Tuning a nanobody against an Aliarcobacter butzleri outer membrane protein

The starting design was a 122-residue nanobody that had no well-defined position on its target, an outer membrane protein from Aliarcobacter butzleri. All structures and outcomes here are model-based predictions, and none has been checked by experiment.

Target sequence: MKKTLLKLTTATFLVATMAQAEMVLSVQGTNVEYMNENANGVGISWGFEKTLENKIYSSITFDFDYADIKNQALTGYSGNLKLGYSPLKDLNIYAIGSALTQSYNTTAYGFGYGGGISYNITNSIGLQAEYKTHTMTANSYEYDTSIATAGLKYSF

Starting nanobody: QVQLQESGGGLVQAGGSLRLSCAASGTTVSGSSMGWYRQAPGKERELVASIYPVGLTNYADSVKGRFTISRDNAKNTVYLQMNSLKPEDTAVYYCAVSRRQRPNLPDRYDYWGQGTQVTVSS

Structure prediction before any mutation:
Amino acid sequence: MKKTLLKLTTATFLVATMAQAEMVLSVQGTNVEYMNENANGVGISWGFEKTLENKIYSSITFDFDYADIKNQALTGYSGNLKLGYSPLKDLNIYAIGSALTQSYNTTAYGFGYGGGISYNITNSIGLQAEYKTHTMTANSYEYDTSIATAGLKYSF
Amino acid sequence: QVQLQESGGGLVQAGGSLRLSCAASGTTVSGSSMGWYRQAPGKERELVASIYPVGLTNYADSVKGRFTISRDNAKNTVYLQMNSLKPEDTAVYYCAVSRRQRPNLPDRYDYWGQGTQVTVSS
Repeated sequence: MKKTLLKLTTATFLVATMAQAEMVLSVQGTNVEYMNENANGVGISWGFEKTLENKIYSSITFDFDYADIKNQALTGYSGNLKLGYSPLKDLNIYAIGSALTQSYNTTAYGFGYGGGISYNITNSIGLQAEYKTHTMTANSYEYDTSIATAGLKYSF
Repeated sequence: QVQLQESGGGLVQAGGSLRLSCAASGTTVSGSSMGWYRQAPGKERELVASIYPVGLTNYADSVKGRFTISRDNAKNTVYLQMNSLKPEDTAVYYCAVSRRQRPNLPDRYDYWGQGTQVTVSS
């Protein structure tokens, strides 16, 4: 009975938090630093965000980034956890914890961190800018990569 | 122990060409970030060219279009082909290697060669 009540309470909490979170979709211009190259590109981001009544901002997103370096694709997929604060109405500032898979001829995996800011222009449309850096591991070597993004966020 | 040996320097007339070689031992050039630096008398050491394990290359603006970095993995050797040489290219050229992949930060290079002199006359 106690375990059954805990499971029901947990399920109710998950449903409540999902019902309170907004879905977000972003389209972004990007600049990626990769192996001492800087490449401009594009990205999309999809996920969920929530601002609590105490102004705590949280988000989970999944990003895809594409850029071209010397006529070859540089692609990245990341999972991002964002935690921050809304110091003013419609303004969010946050830190990012991130896991990245990045490919350019070979595939590397890594973890990173960053920060971001967003400002809601309307209830549905906002501006977003982020910067992340990851330490990556491929088979026989390590490297750092950084990405700056800016774009439009759509909340629904 | 990683060792780097440069060769191919010398005296050349302006407009001429030289090919520098850097033979490596104790590490593989295919798994390392390699770079060429130069230092003219009274000047700071500067990056000339670098090559990364993924095959990307980087060049100083002053040498773009004239110099080419390459490698031969079978010979474990990195090359710097220097064309259209100018008197301003006169310097000691050093080869460097790093196990990390940010060679544009000089403190990231772990091992250096002893250098080879390149002199370009008018």

Residues are numbered sequentially along each chain, not by an antibody scheme. Each design added mutations to the baseline, the best nanobody so far, and was compared with it.

The L56R/Q101Y variant reduced predicted binding relative to the baseline. It put a charge in CDR2 and an aromatic ring in CDR3, but neither version docked convincingly, so no contact explained the drop.

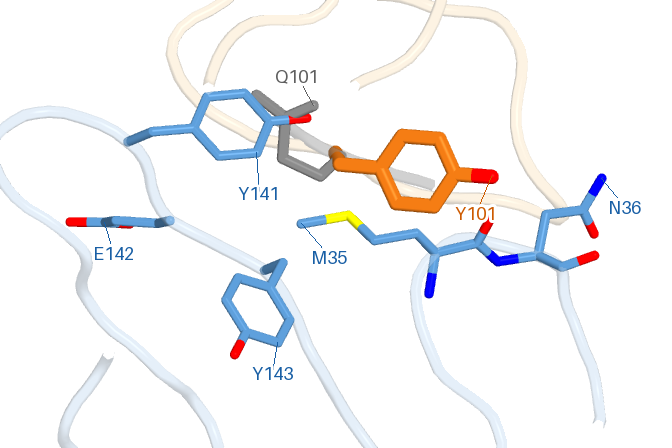
Q101Y near target Met35, Asn36 and Tyr141 to Tyr143, with the old side chain gray, the new one orange and target residues blue. These views use one predicted model apiece and draw its polar contacts as dashes; the text counts only contacts that most of the models share.

In the Y52H/P53W/N58H variant, the modelled bond with the target was weaker than in the baseline. These CDR2 mutations, which included trading a rigid proline for a bulky tryptophan, left the placement uncertain.

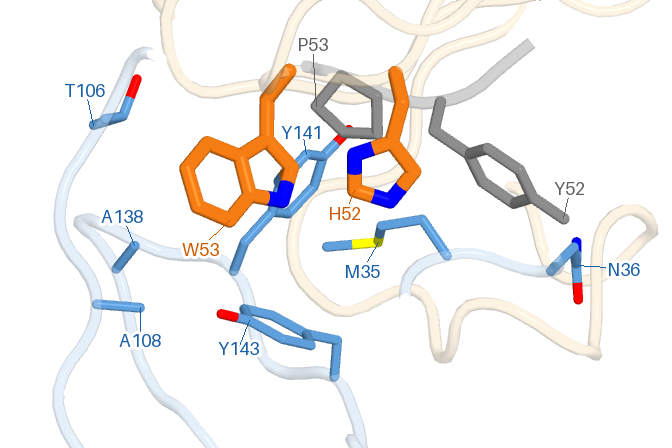
P53W and Y52H with target residues including Met35, Asn36, Tyr141 and Tyr143.

Predicted binding under Y52F/V54R/L56I was impaired. CDR2 lost a hydroxyl and gained a charge and a branched isoleucine, and still found no settled site.

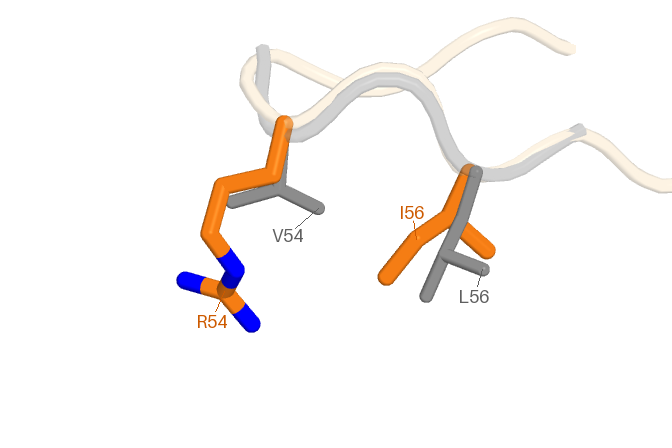
L56I and V54R, with the old binder laid onto the new pose and no target residue close enough to draw.

The V54W/R102N variant lowered predicted binding. A larger hydrophobe in CDR2 and one less charge in CDR3 gave no dependable contacts to interpret, and the starting design remained the baseline.

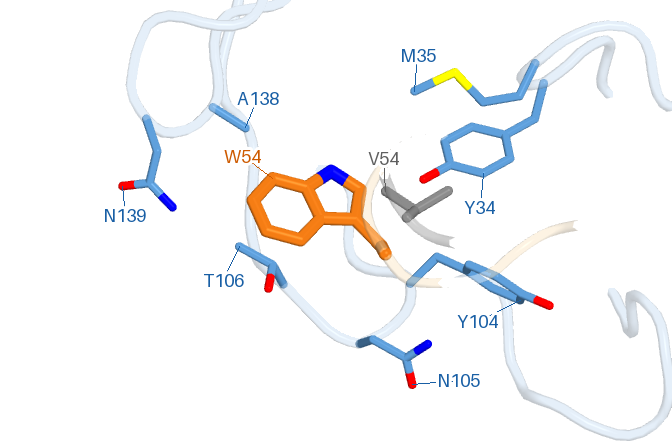
V54W with target residues including Tyr34, Met35 and Tyr104.

In the G31Q/R99N variant, the computed bond was stronger than in the baseline, and the nanobody now had a defined position. Gln31 in CDR1 hydrogen-bonded to target Ser140, which a glycine side chain cannot do, while Asn99 in CDR3 only grazed target Tyr141 and Glu142. Either mutation could have been responsible, and both were carried forward.

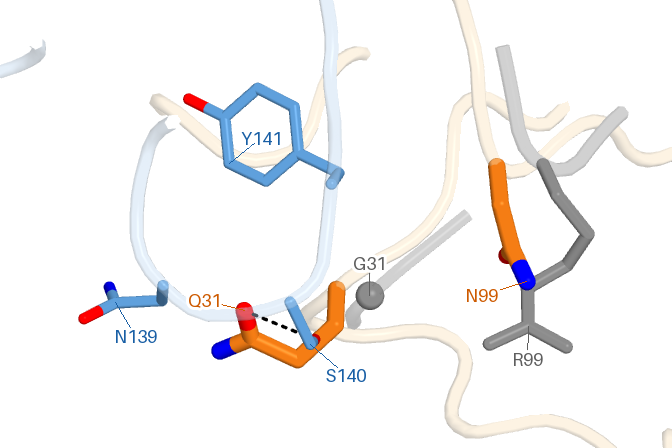
G31Q and R99N with target Asn139, Ser140 and Tyr141.

Predicted binding under L56E/R102K/P103R was severely impaired. In the baseline, Leu56 lay against target Tyr34, Met35, Ile69 and Tyr104, while Arg102 and Pro103 met target Asp144, the arginine through a salt bridge. The variant no longer docked reliably. A carboxylate on that hydrophobic patch was a plausible cause, though the CDR3 mutations may have contributed.

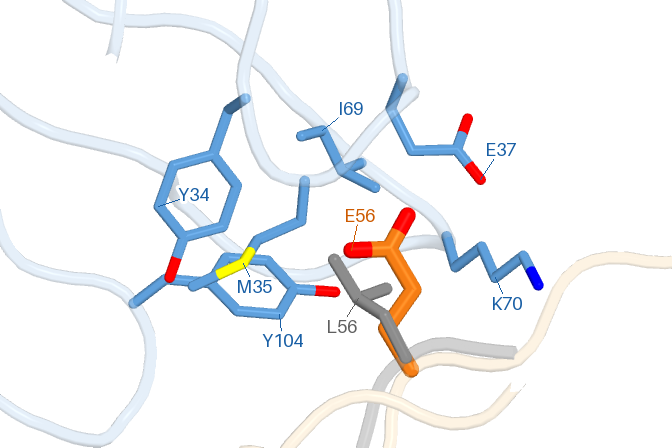
L56E, laid onto the earlier design's pose, with target Tyr34, Met35, Glu37, Ile69, Lys70 and Tyr104.

L56F alone greatly improved predicted binding. Phe56 kept the leucine's partners and also reached target Glu37 and Lys70, suggesting that a broad, flat ring covered the patch better. Nanobody Ser33 gained packing and a hydrogen bond with target Tyr141. The gain came despite lost hydrogen bonds from Gln31, Tyr52 and the Thr57 backbone to target Ser140, Asn36 and Lys70, respectively. This design became the baseline.

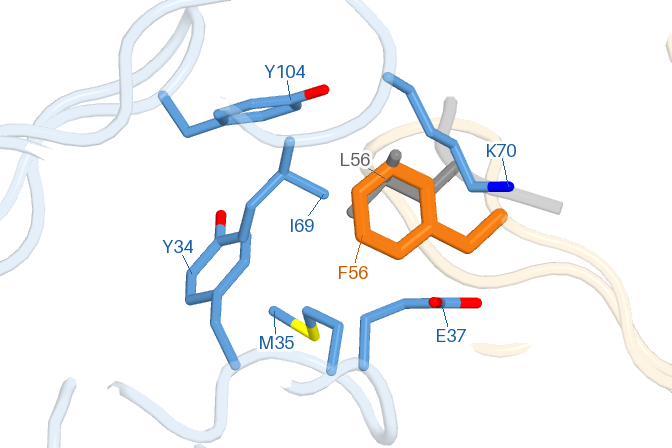
L56F with target Tyr34, Met35, Glu37, Ile69, Lys70 and Tyr104.

In the V54P/Q101I/P103A variant, the modelled bond was stronger than in the baseline. Pro54 covered target Tyr34, Met35 and Tyr104, as valine had. Ile101 kept the glutamine's contact with target Tyr143 and its backbone hydrogen bond to Glu142, and added packing on Met35 and a backbone bond to Asp144. Isoleucine favors an extended backbone, which may have suited pairing with this target strand. Ala103 rested on target Asp144, where proline had by then had no steady contact. Elsewhere, Pro53 met target Met35, and Gln31 replaced Ser33 against target Tyr141. All three mutations were kept, with their separate contributions unresolved.

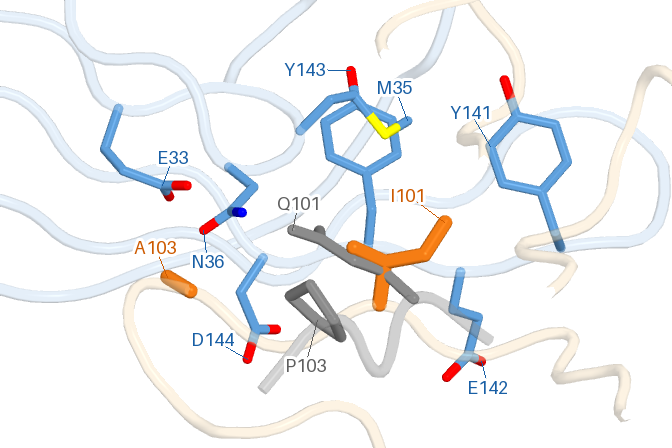
Q101I and P103A with target residues including Met35 and Tyr141 to Asp144.

Predicted binding under Q31G/I101S was badly impaired, and the placement became uncertain. Gln31 had been engaging target Ser140 and Tyr141, and Ile101 had spanned target Met35 and Tyr143. Glycine and serine were probably too small to maintain those contacts.

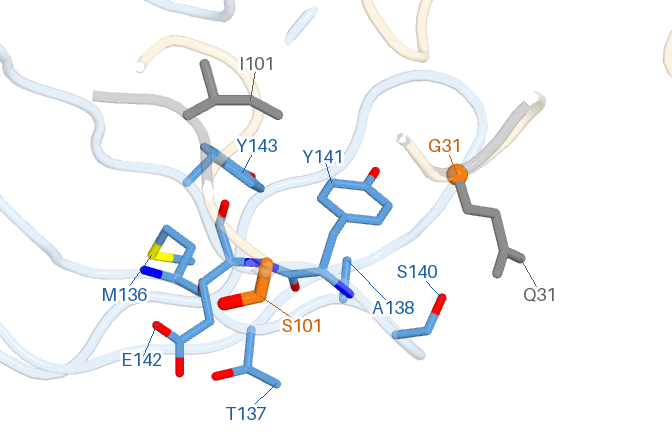
I101S and Q31G, laid onto the earlier design's pose, with target residues including Ser140 to Tyr143.

The Q31S/I101T variant sharply reduced predicted binding. Ser31 merely brushed target Ser140 and Tyr141. Thr101 retained the backbone bond to target Glu142, but lost the one to Asp144 and the packing on Met35 and Tyr143. CDR2 gained hydrogen bonds to target Asn36, Lys70 and Asn105 while losing some packing, an exchange that evidently did not compensate.

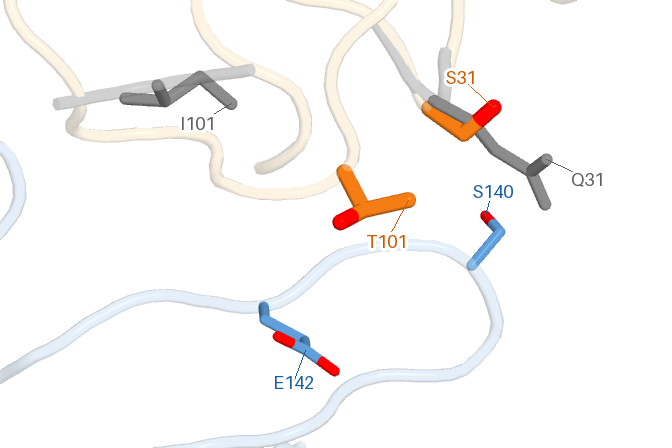
I101T and Q31S, with the old binder laid onto the new pose, beside target Ser140 and Glu142.

In the N58H/R100A variant, the computed bond was weaker than in the baseline. His58 made more contact than asparagine, bonding to the target's Met35 backbone and lying against Asn36 and Glu37. Ala100, however, gave up the arginine's salt bridges to target Glu142 and Asp144. Although Arg102 took over those partners, losing a positive charge beside this acidic pair may have been costly. Gln31 also lost its packing on target Tyr141.

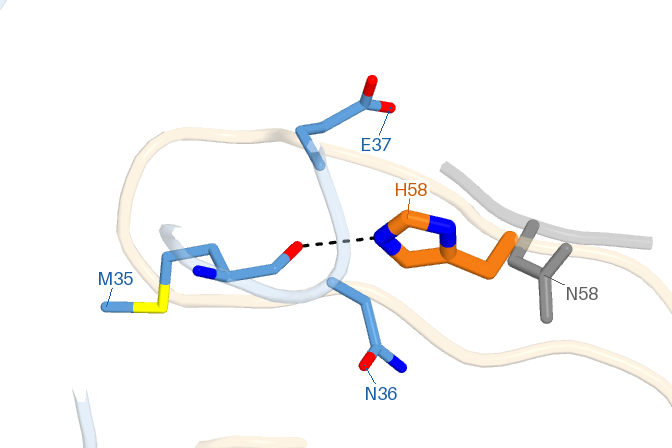
N58H with target Met35, Asn36 and Glu37.

Predicted binding under Q31G/F56L was heavily impaired. Gly31 lost the hydrogen bond to target Ser140 and scarcely reached Tyr141. Leu56 still covered most of the patch, but both it and Pro53 lost target Met35, while the Thr57 backbone regained its bond to target Lys70. The result agreed with the earlier advantage of phenylalanine, though both reversions may have mattered.

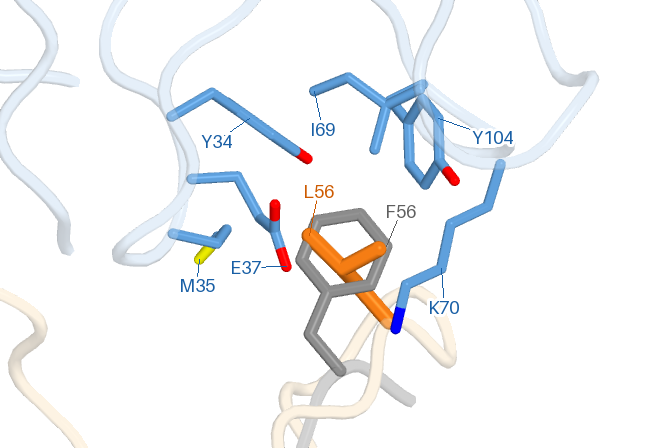
F56L with target Tyr34, Met35, Glu37, Ile69, Lys70 and Tyr104.

The S33L/N104K variant improved predicted binding and became the baseline. The contacts did not explain why. Nanobody position 33 had no steady partner before or after, and Lys104 only skimmed target Glu33 and Tyr131, whereas asparagine had rested on Glu33. Longer-range attraction between lysine and the acidic surface was one possibility.

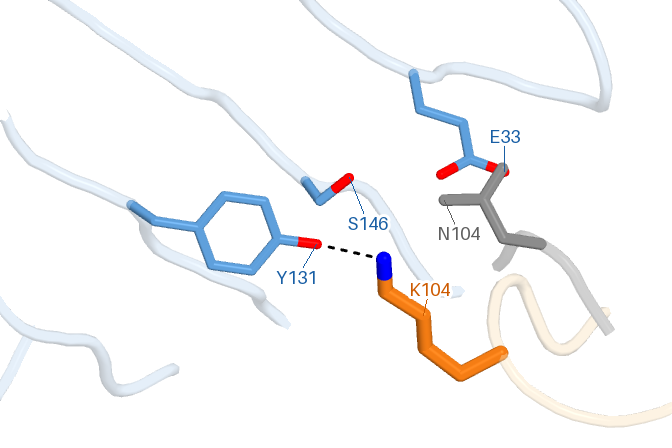
N104K, with the old binder laid onto the new pose, near target Glu33, Tyr131 and Ser146.

In the P53Q/F56W variant, the modelled bond was far weaker than in the baseline, with no reliable docking. Pro53 had sat against target Met35 and Tyr141, and Phe56 on the hydrophobic patch. Tryptophan may have been too large, but the loss of proline could have sufficed.

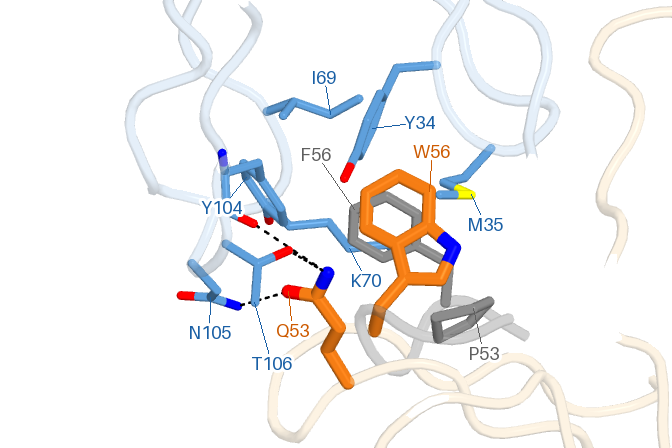
F56W and P53Q with target residues including Tyr34, Met35, Ile69 and Tyr104.

Predicted binding under L105G was essentially preserved. Neither leucine nor glycine at this CDR3 position held a lasting target contact, consistent with a side chain outside the interface. The baseline kept Leu105.

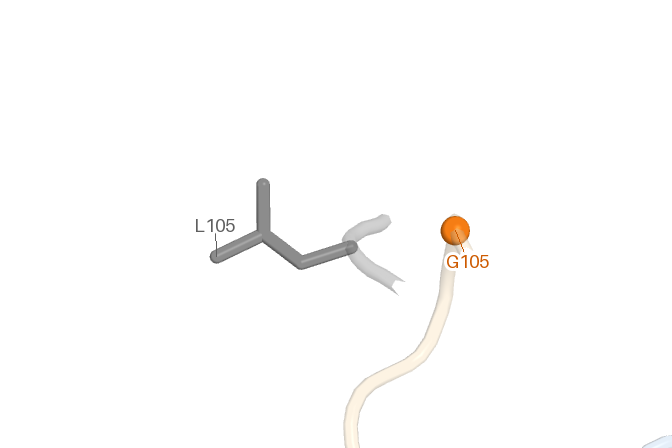
L105G, with no target residue close enough to draw.

P53N alone greatly reduced predicted binding and left the nanobody without a settled position. This isolated the importance of Pro53. Its nonpolar ring probably suited target Met35 and Tyr141 while holding CDR2 in shape, which a flexible, polar replacement would do poorly.

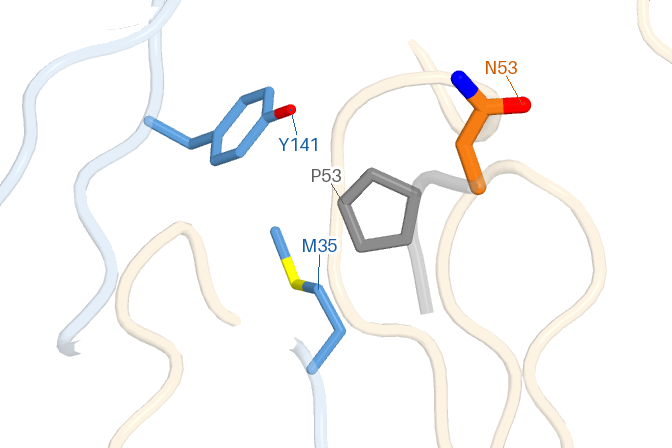
P53N, laid onto the earlier design's pose, with target Met35 and Tyr141.

The best design overall carried G31Q/S33L/V54P/L56F/R99N/Q101I/P103A/N104K. It had a confidently modelled interface and was predicted to bind far better than the start.

Final nanobody: QVQLQESGGGLVQAGGSLRLSCAASGTTVSQSLMGWYRQAPGKERELVASIYPPGFTNYADSVKGRFTISRDNAKNTVYLQMNSLKPEDTAVYYCAVSNRIRAKLPDRYDYWGQGTQVTVSS

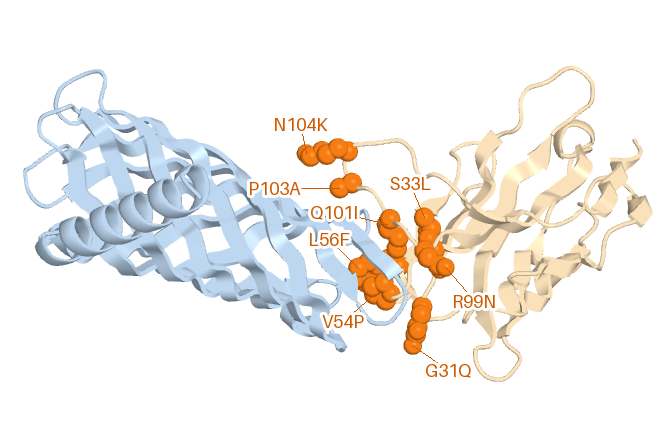
The final complex, with the target pale blue, the nanobody pale orange and side chains that differ from the start as orange spheres.

The predictions favored a binder that covered this target's hydrophobic patch and paired with a nearby strand. In CDR2, that meant phenylalanine at 56 over target Tyr34, Met35, Ile69 and Tyr104, and proline at 53 against target Met35 and Tyr141. These were the choices best supported by single mutations, with Tyr52 and Pro54 adding packing around target Met35.

In CDR3, the favored arrangement had backbone hydrogen bonds from Asn99, Ile101 and Ala103 to target Glu142 and Asp144, a branched hydrophobe at 101 reaching target Met35 and Tyr143, and probably a positive charge at 100. In CDR1, it had a long polar side chain at 31 reaching target Ser140 and Tyr141. The predictions argued against polar replacements for Pro53 and, on evidence from combined mutations, against charge or tryptophan at 56 and small side chains at 31 and 101.